Side-chain swaps in a minibinder against Ribonuclease 3

The target is Ribonuclease 3 from Acidobacteriota.

Target sequence: MRPDLSSLESAIGHQFGNRELLERALTHSSHVHEQGIAGGAPLEDNEQLEFLGDSILGFLISETLVERLPGYSEGRLSKLKAHIVSAVHLYGVAERLQLGQYLQLGRGEEMSGGRSKRTLLVDALEALLAALYWTPASTKRAILSNNA

Starting binder: MSKSKEEFIEEFREVWRENAKEDLGDDFSDSEIDEFLDVILDLFETAVKSDDPRWRIILLLAQKFDGAVDYFAQ

Computed backbone of the complex, before any changes:
């Protein structure tokens, strides 16, 4: 049985008003397959959120590096970005958050050690980033997004 | 809190510098790595104060280091 999500919210410094996005970010496709076989209501896995979160992280870091280090060439900015968004770094973040204990996995994935697999942990972290991004925007954020 | 925010930030910077030198040191001088770390630290300070949840994404990058979010939130 996984811990209360309030512990994870405290660790990331954000409390979701509606935890549906947080639950989705923590749901591996193996869990959804088992729920669908049982005939329950459809549950969404984290794959689309992971896809989005990868792009969000990349954009925010790229935008920051261009703004704050304008004298650096694209090649050098790319090396700095790769350092901070690397799978090694993100895995370390996911481990520090103990993200594995919050994952919803199917039994086969659980038995194969999925809670410790780097790819599942990094994917969940990226999905969590997308969930944070899709928290309702303030008026200030909406204006900045439209002025891109 | 047993140490000040400034003491934590200096320790945080030193650990991150070592990681960055291992990864980037063939391509970047020590002063360029410190410039990059200044950008990262400023991002963390900004993210703590923001009401934009997208900035919380940046704080997650600091979670690799013990207690970082608590100290930046001071």
């Amino acid at each position: 049985m996984r811990p209360d999500l309030s512990s994870l919210e405290s660790a990331i410094g954000h409390q979701f008003g509606n935890r549906e996005l947080l639950e989705r970010a923590l749901t591996h496709s193996s869990h959804v397959h088992e729920q669908g076989i049982a005939g329950g209501a459809p549950l969404e896995d984290n794959e689309q959120l992971e896809f989005l979160g990868d792009s969000i992280l990349g954009f925010l870091i790229s935008e920051t590096l261009v703004e704050r280090l304008p004298g650096y060439s694209e090649g050098r900015l790319s090396k700095l970005k790769a350092h901070i968004v690397s799978a090694v770094h993100l895995y370390g973040v996911a481990e520090r958050l103990q993200l594995g204990q919050y994952l919803q996995l199917g039994r086969g994935e659980e038995m194969s050690g999925g809670r410790s697999k780097r790819t599942l942990l990094v994917d969940a972290l990226e999905a969590l980033l997308a969930a944070l991004y899709w928290t309702p925007a303030s008026t200030k954020r909406a204006i900045l997004s439209n002025n891109a | 809190m047993s140490k000040s925010k400034e003491e934590f930030i200096e320790e945080f910077r030193e650990v991150w510098r070592e990681n960055a030198k291992e990864d980037l040191g063939d391509d970047f001088s020590d002063s360029e790595i410190d410039e990059f770390l200044d950008v990262i630290l400023d991002l963390f300070e900004t993210a703590v104060k923001s009401d934009d949840p997208r900035w919380r994404i940046i704080l997650l990058l600091a979670q690799k280091f013990d207690g970082a979010v608590d100290y930046f939130a001071q």

Every structure and binding change here is computed, and none is measured.

Mutant 1. The swaps are L24N, E32Q and T46S. Binder L24 packs against target L80 and H83, E32 forms a salt bridge with target R76, and T46 grazes target R68. Together they are predicted to weaken binding greatly. No reliable pose emerges, so the new contacts are unknown. Removing both a hydrophobic contact and a charge pair is a plausible cause.

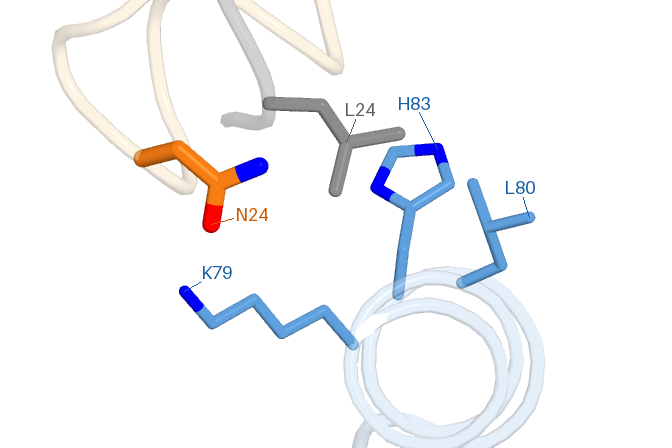
L24N is laid onto the earlier pose beside target K79, L80 and H83, with the old side chain gray, the new one orange and target residues blue. Only one of the repeated predictions is pictured each time, with dashes for its possible hydrogen bonds; only those that persist from model to model count as bonds in the text.

Mutant 2. D27W replaces a loop aspartate that packs and pairs its charge with target K79, while its backbone hydrogen-bonds to target R76. Carrying D27W, the binder is essentially unchanged in predicted binding, and the start remains the running best. Tryptophan keeps the packing and backbone bond, suggesting that the salt bridge is replaceable.

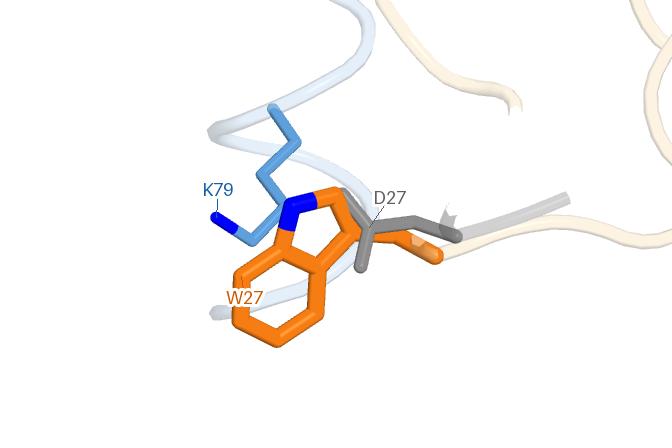
D27W is shown with target K79.

Mutant 3. L24S alone changes the helix 1 leucine that rests on target L80 and H83. Binding is expected to decrease relative to the running best. Serine hardly reaches H83, and nearby binder D27 and F28 also lose contacts. The leucine's nonpolar bulk probably helps seat the following loop.

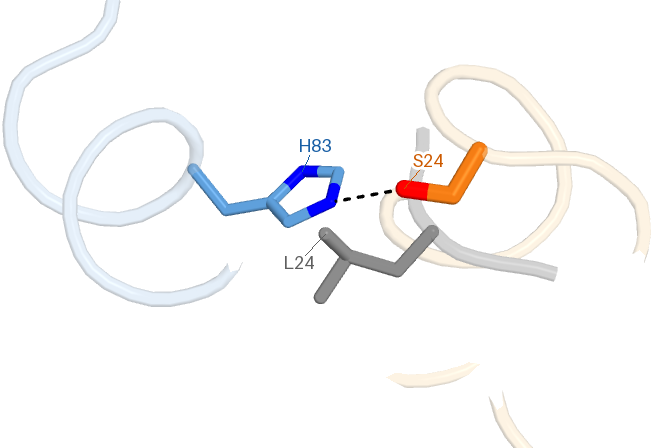
L24S is shown beside target H83, with the old binder laid onto the new pose.

Mutant 4. L61F changes a helix 3 leucine that packs against target L57 and I84 and hydrogen-bonds through its backbone to target H89. Predicted affinity holds about steady, and the swap is not kept. The ring contacts target L57 and L90 but gives up I84 and the H89 bond, apparently an even trade.

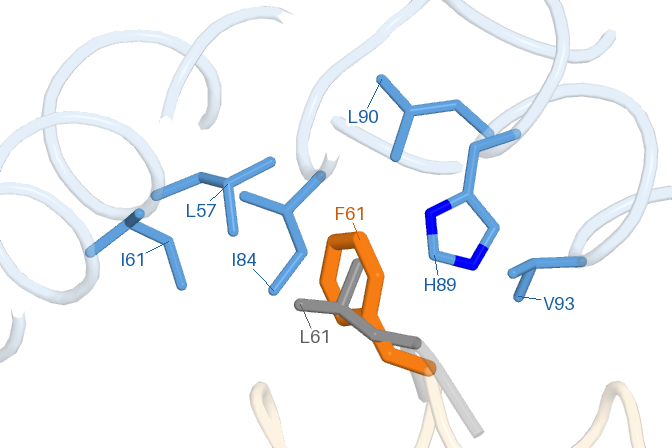
L61F is shown among target L57, I61, I84, H89, L90 and V93.

Mutant 5. The swaps are E10K, L41I and L60I. Of the old residues, only binder L60 has steady contacts, with target I12 and L129. The variant is predicted to bind more strongly and becomes the running best. Binder I60 adds target L132, while K10 and I41 stay off the interface. The branched isoleucine may fit this hydrophobic patch better, though its effect is not isolated.

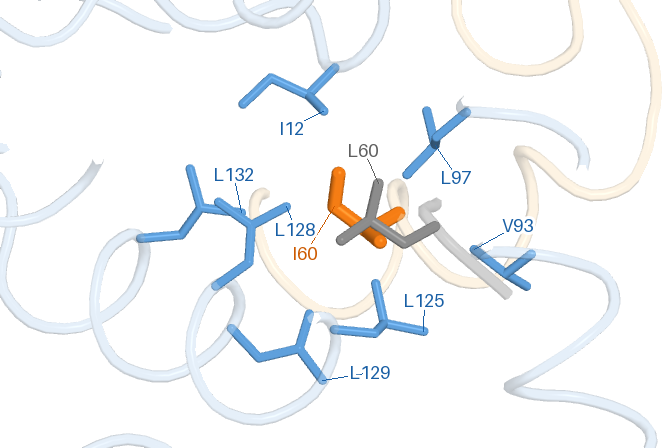
L60I is shown with target I12, L129, L132 and their neighbors.

Mutant 6. N19V, L24I and F28I come together. Binder N19 brushes target H83, L24 now lies against target K79 and H83, and F28 spans target Y72, R76, K79 and L80. In this binder, the swaps sharply reduce modelled binding. V19 grazes target V88, I24 keeps only H83, and I28 has no steady partner. Binder D23 also loses H83. Isoleucine probably cannot cover the surface that the broad ring does.

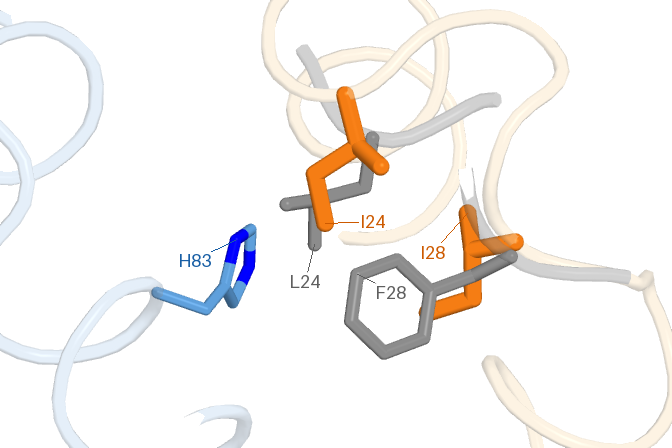
F28I and L24I are shown near target H83, with the old binder laid onto the new pose.

Mutant 7. The swaps are E35R, T46R and D51E. Binder E35 packs against target L69 and Y72 and hydrogen-bonds to the tyrosine, T46 skims target R68, and D51 skims target K140 and R141. The set leaves predicted binding about unchanged and is dropped. R35 keeps only L69, and E51 has no steady contact. R46 pairs with target E67 but sits near the positive R68, so gains and losses may cancel.

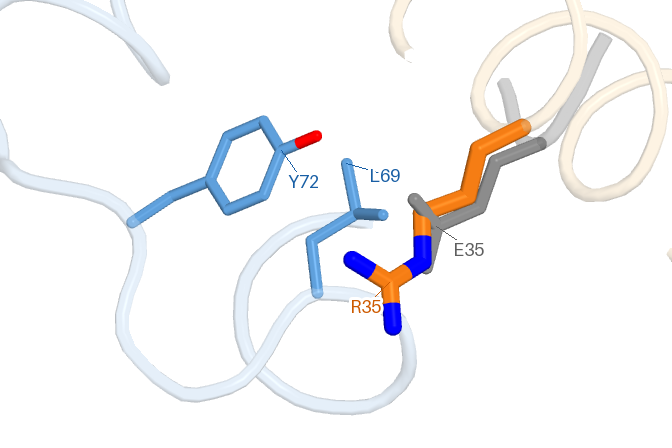
E35R is shown with target L69 and Y72.

Mutant 8. W55G removes a helix 3 tryptophan with no steady target contact. Carrying W55G, the binder is improved in predicted binding and becomes the running best. Glycine makes no steady contact either, so the contacts do not explain the gain.

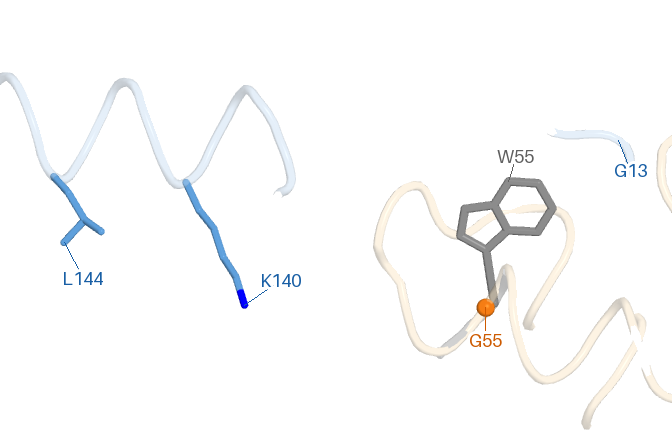
W55G is shown with target G13, K140 and L144.

Mutant 9. The swaps are D34E, I57V and D66P. Binder D34 has no steady partner, I57 packs against target L60, L129 and Y133, and D66 forms a salt bridge with target R96. Binding is expected to increase, and all are carried forward. V57 keeps the isoleucine's partners and adds target I56, P66 packs against R96, and E34 stays off the interface. Valine may nestle better, or proline may stiffen the loop, but neither is tested alone.

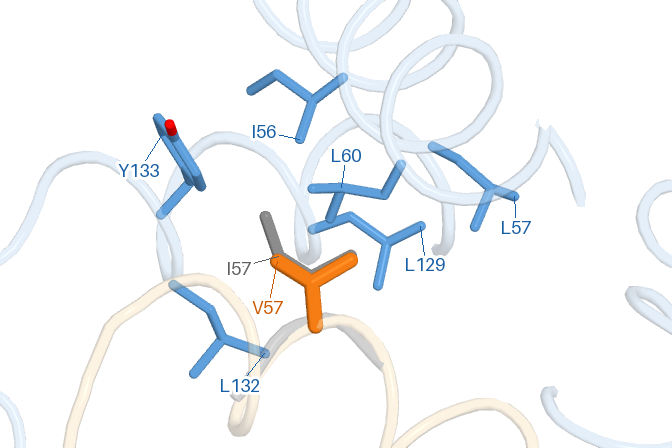
I57V is shown with target I56, L57, L60, L129, L132 and Y133.

Mutant 10. D23L, F28M and Q63I are combined. Binder D23 packs and hydrogen-bonds with target H83, F28 covers target Y72, R76, K79 and L80, and Q63 touches target L97 and bonds to the backbone of target A11. Predicted affinity declines steeply. L23 lies against K79 and H83, and I63 against target R96 and L97, both without hydrogen bonds. M28 retains only Y72 and R76. As in mutant 6, losing the ring and the D23 bond may be costly.

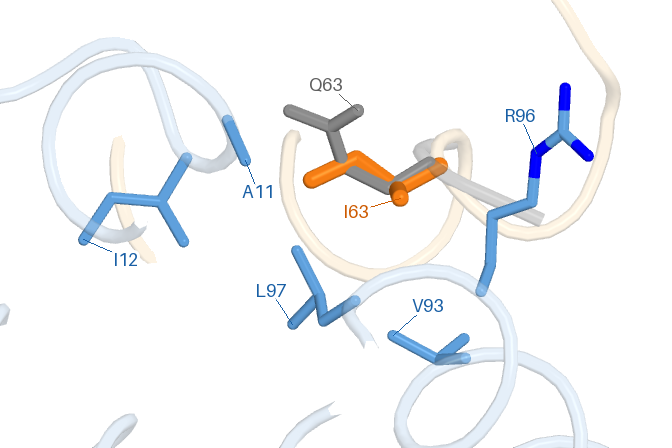
Q63I is shown with target A11, I12, V93, R96 and L97.

Mutant 11. The swaps are W16Q, L24W and L61W. Binder W16 rests on target H89, L24 on target K79, L80 and H83, and L61 on target L57 and H89. The variant is predicted to bind far less strongly than the running best. Q16 has no steady contact. W24 trades K79 for target I84, and W61 adds packing and hydrogen bonds around I84 and H89. Yet binder D23 loses H83 and F28 loses target Y72, so the bulky rings may displace their neighbors.

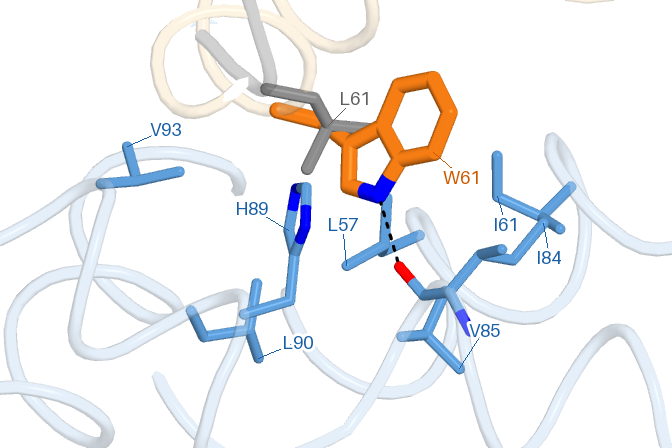
L61W is shown with target L57, I61, I84, H89 and surrounding residues.

Mutant 12. The swaps are D23E, I60L and P66E. Binder D23 bonds to target H83, I60 sits among target I12, L125, L129 and L132, and P66 touches target R96. These swaps reduce predicted binding. E23 keeps the bond, binder L60 adds target L128, and E66 restores the R96 salt bridge, so their own contacts do not explain the decline. Packing lost at binder L24, V57 and I58 suggests a poorer fit nearby.

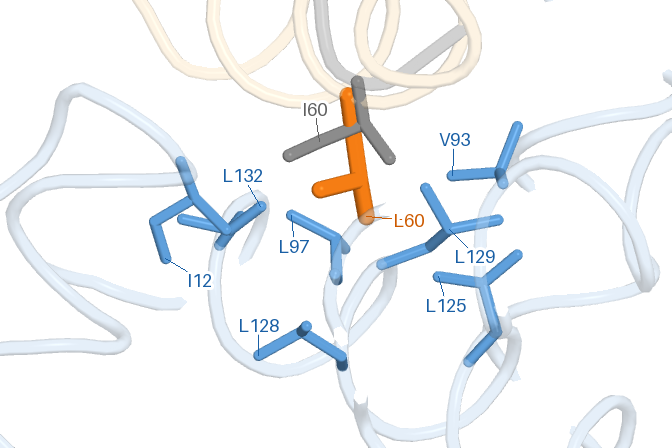
I60L is shown with target I12, L125, L128, L129 and L132.

Mutant 13. E11R, Q63M and F65E come together. Binder Q63 contacts the target's A11 backbone and L97, while E11 and F65 have no steady partners. The set strengthens predicted binding and gives a new running best. M63 packs against target I12, R11 and E65 stay off the interface, and binder I40 and L61 gain packing. A flexible nonpolar chain may suit this edge of the patch, though the credit cannot be divided.

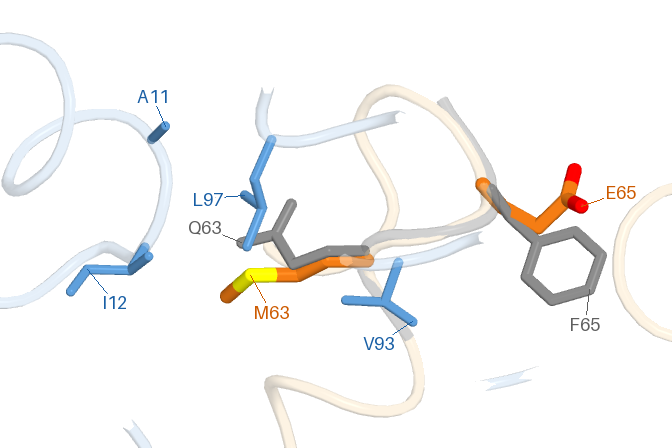
Q63M and F65E are shown with target A11, I12, V93 and L97.

Mutant 14. The swaps are I40V, T46K and V69L. Binder I40 packs against target I84, T46 grazes target R68, and V69 has no steady contact. Carrying them, the binder is roughly level in predicted binding, and the running best stands. V40 scarcely reaches I84 and K46 puts like charge near R68, perhaps offset by binder L69 meeting target G13.

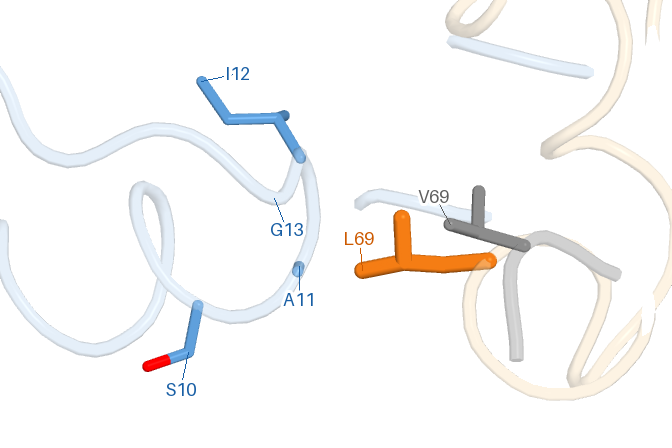
V69L is shown with target S10, A11, I12 and G13.

Mutant 15. R56Y, V57N and I60V all alter helix 3. Binder R56 touches target H14 and hydrogen-bonds to the target backbone at L132, T135 and P136. V57 packs against target I56, L60, L129 and Y133, and I60 against target I12, L125, L129 and L132. Binding is expected to fall far below the running best. The pose shifts, leaving Y56 and V60 without steady contacts and N57 grazing target I12, G13 and H14. Losing both the arginine's bonds and hydrophobic bulk probably unseats the helix.

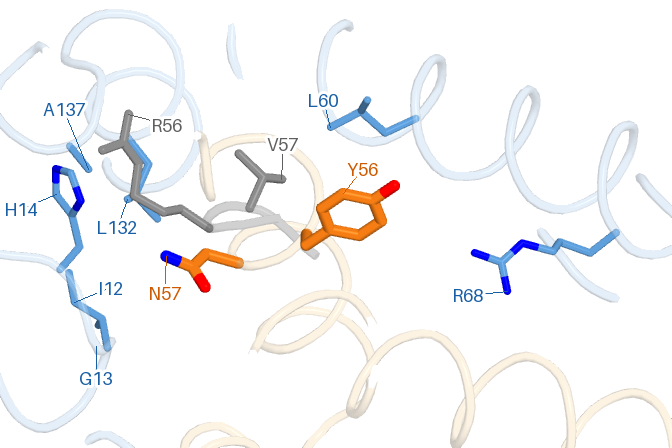
V57N and R56Y are shown with target I12, G13, H14, L60, R68, L132 and A137.

Mutant 16. The swaps are D23G, V39A and I60M. Binder D23 bonds to target H83, V39 touches target R68 and L69, and I60 occupies the patch around target L129. Predicted affinity declines. G23 hardly touches H83, A39 keeps its partners, and M60 trades target L125 for L128. The lost hydrogen bond, a looser helix around glycine or methionine's different shape could each contribute.

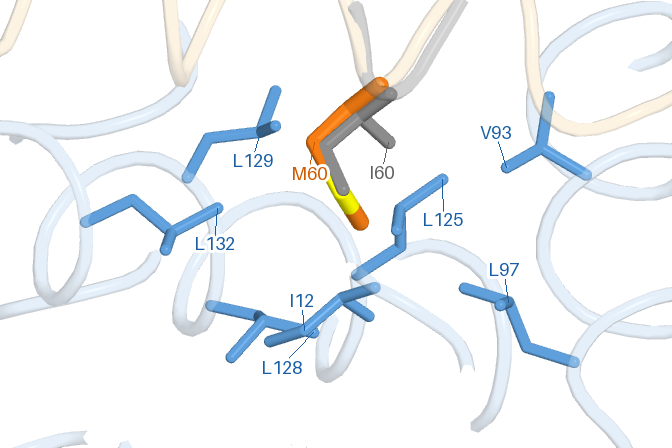
I60M is shown with target I12, L125, L128, L129 and L132.

The best design overall is mutant 13, which carries E10K, E11R, D34E, L41I, W55G, I57V, L60I, Q63M, F65E and D66P. It has a confidently modelled interface and is predicted to bind far better than the start.

Final binder: MSKSKEEFIKRFREVWRENAKEDLGDDFSDSEIEEFLDVIIDLFETAVKSDDPRGRVILILAMKEPGAVDYFAQ

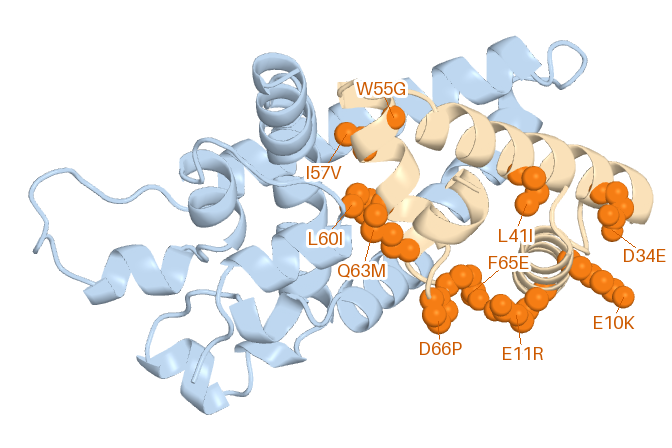
The final complex shows the target in pale blue, the binder in pale orange and side chains that differ from the start as orange spheres.

Against this target, the predictions favor a binder that covers two largely hydrophobic areas. On the patch around target I12, L60, L129 and L132, they favor aliphatic side chains from binder helix 3: V57, I60, L61 (or phenylalanine) and M63, with R56 bonding to the target backbone alongside. Along target Y72 to I84, they favor leucine at binder 24, an aromatic ring at 28 and aspartate at 23 facing target H83, supported by F36. Most of these preferences rest on combined swaps.

Charge pairs seem more negotiable, since those from binder 27 and 66 can be lost without a predicted penalty. The predictions argue against small polar residues at binder 24, giving up F28, crowding 24 and 61 with tryptophans while removing W16, and stripping positions 56, 57 and 60 together. Added contacts alone do not ensure better predicted binding.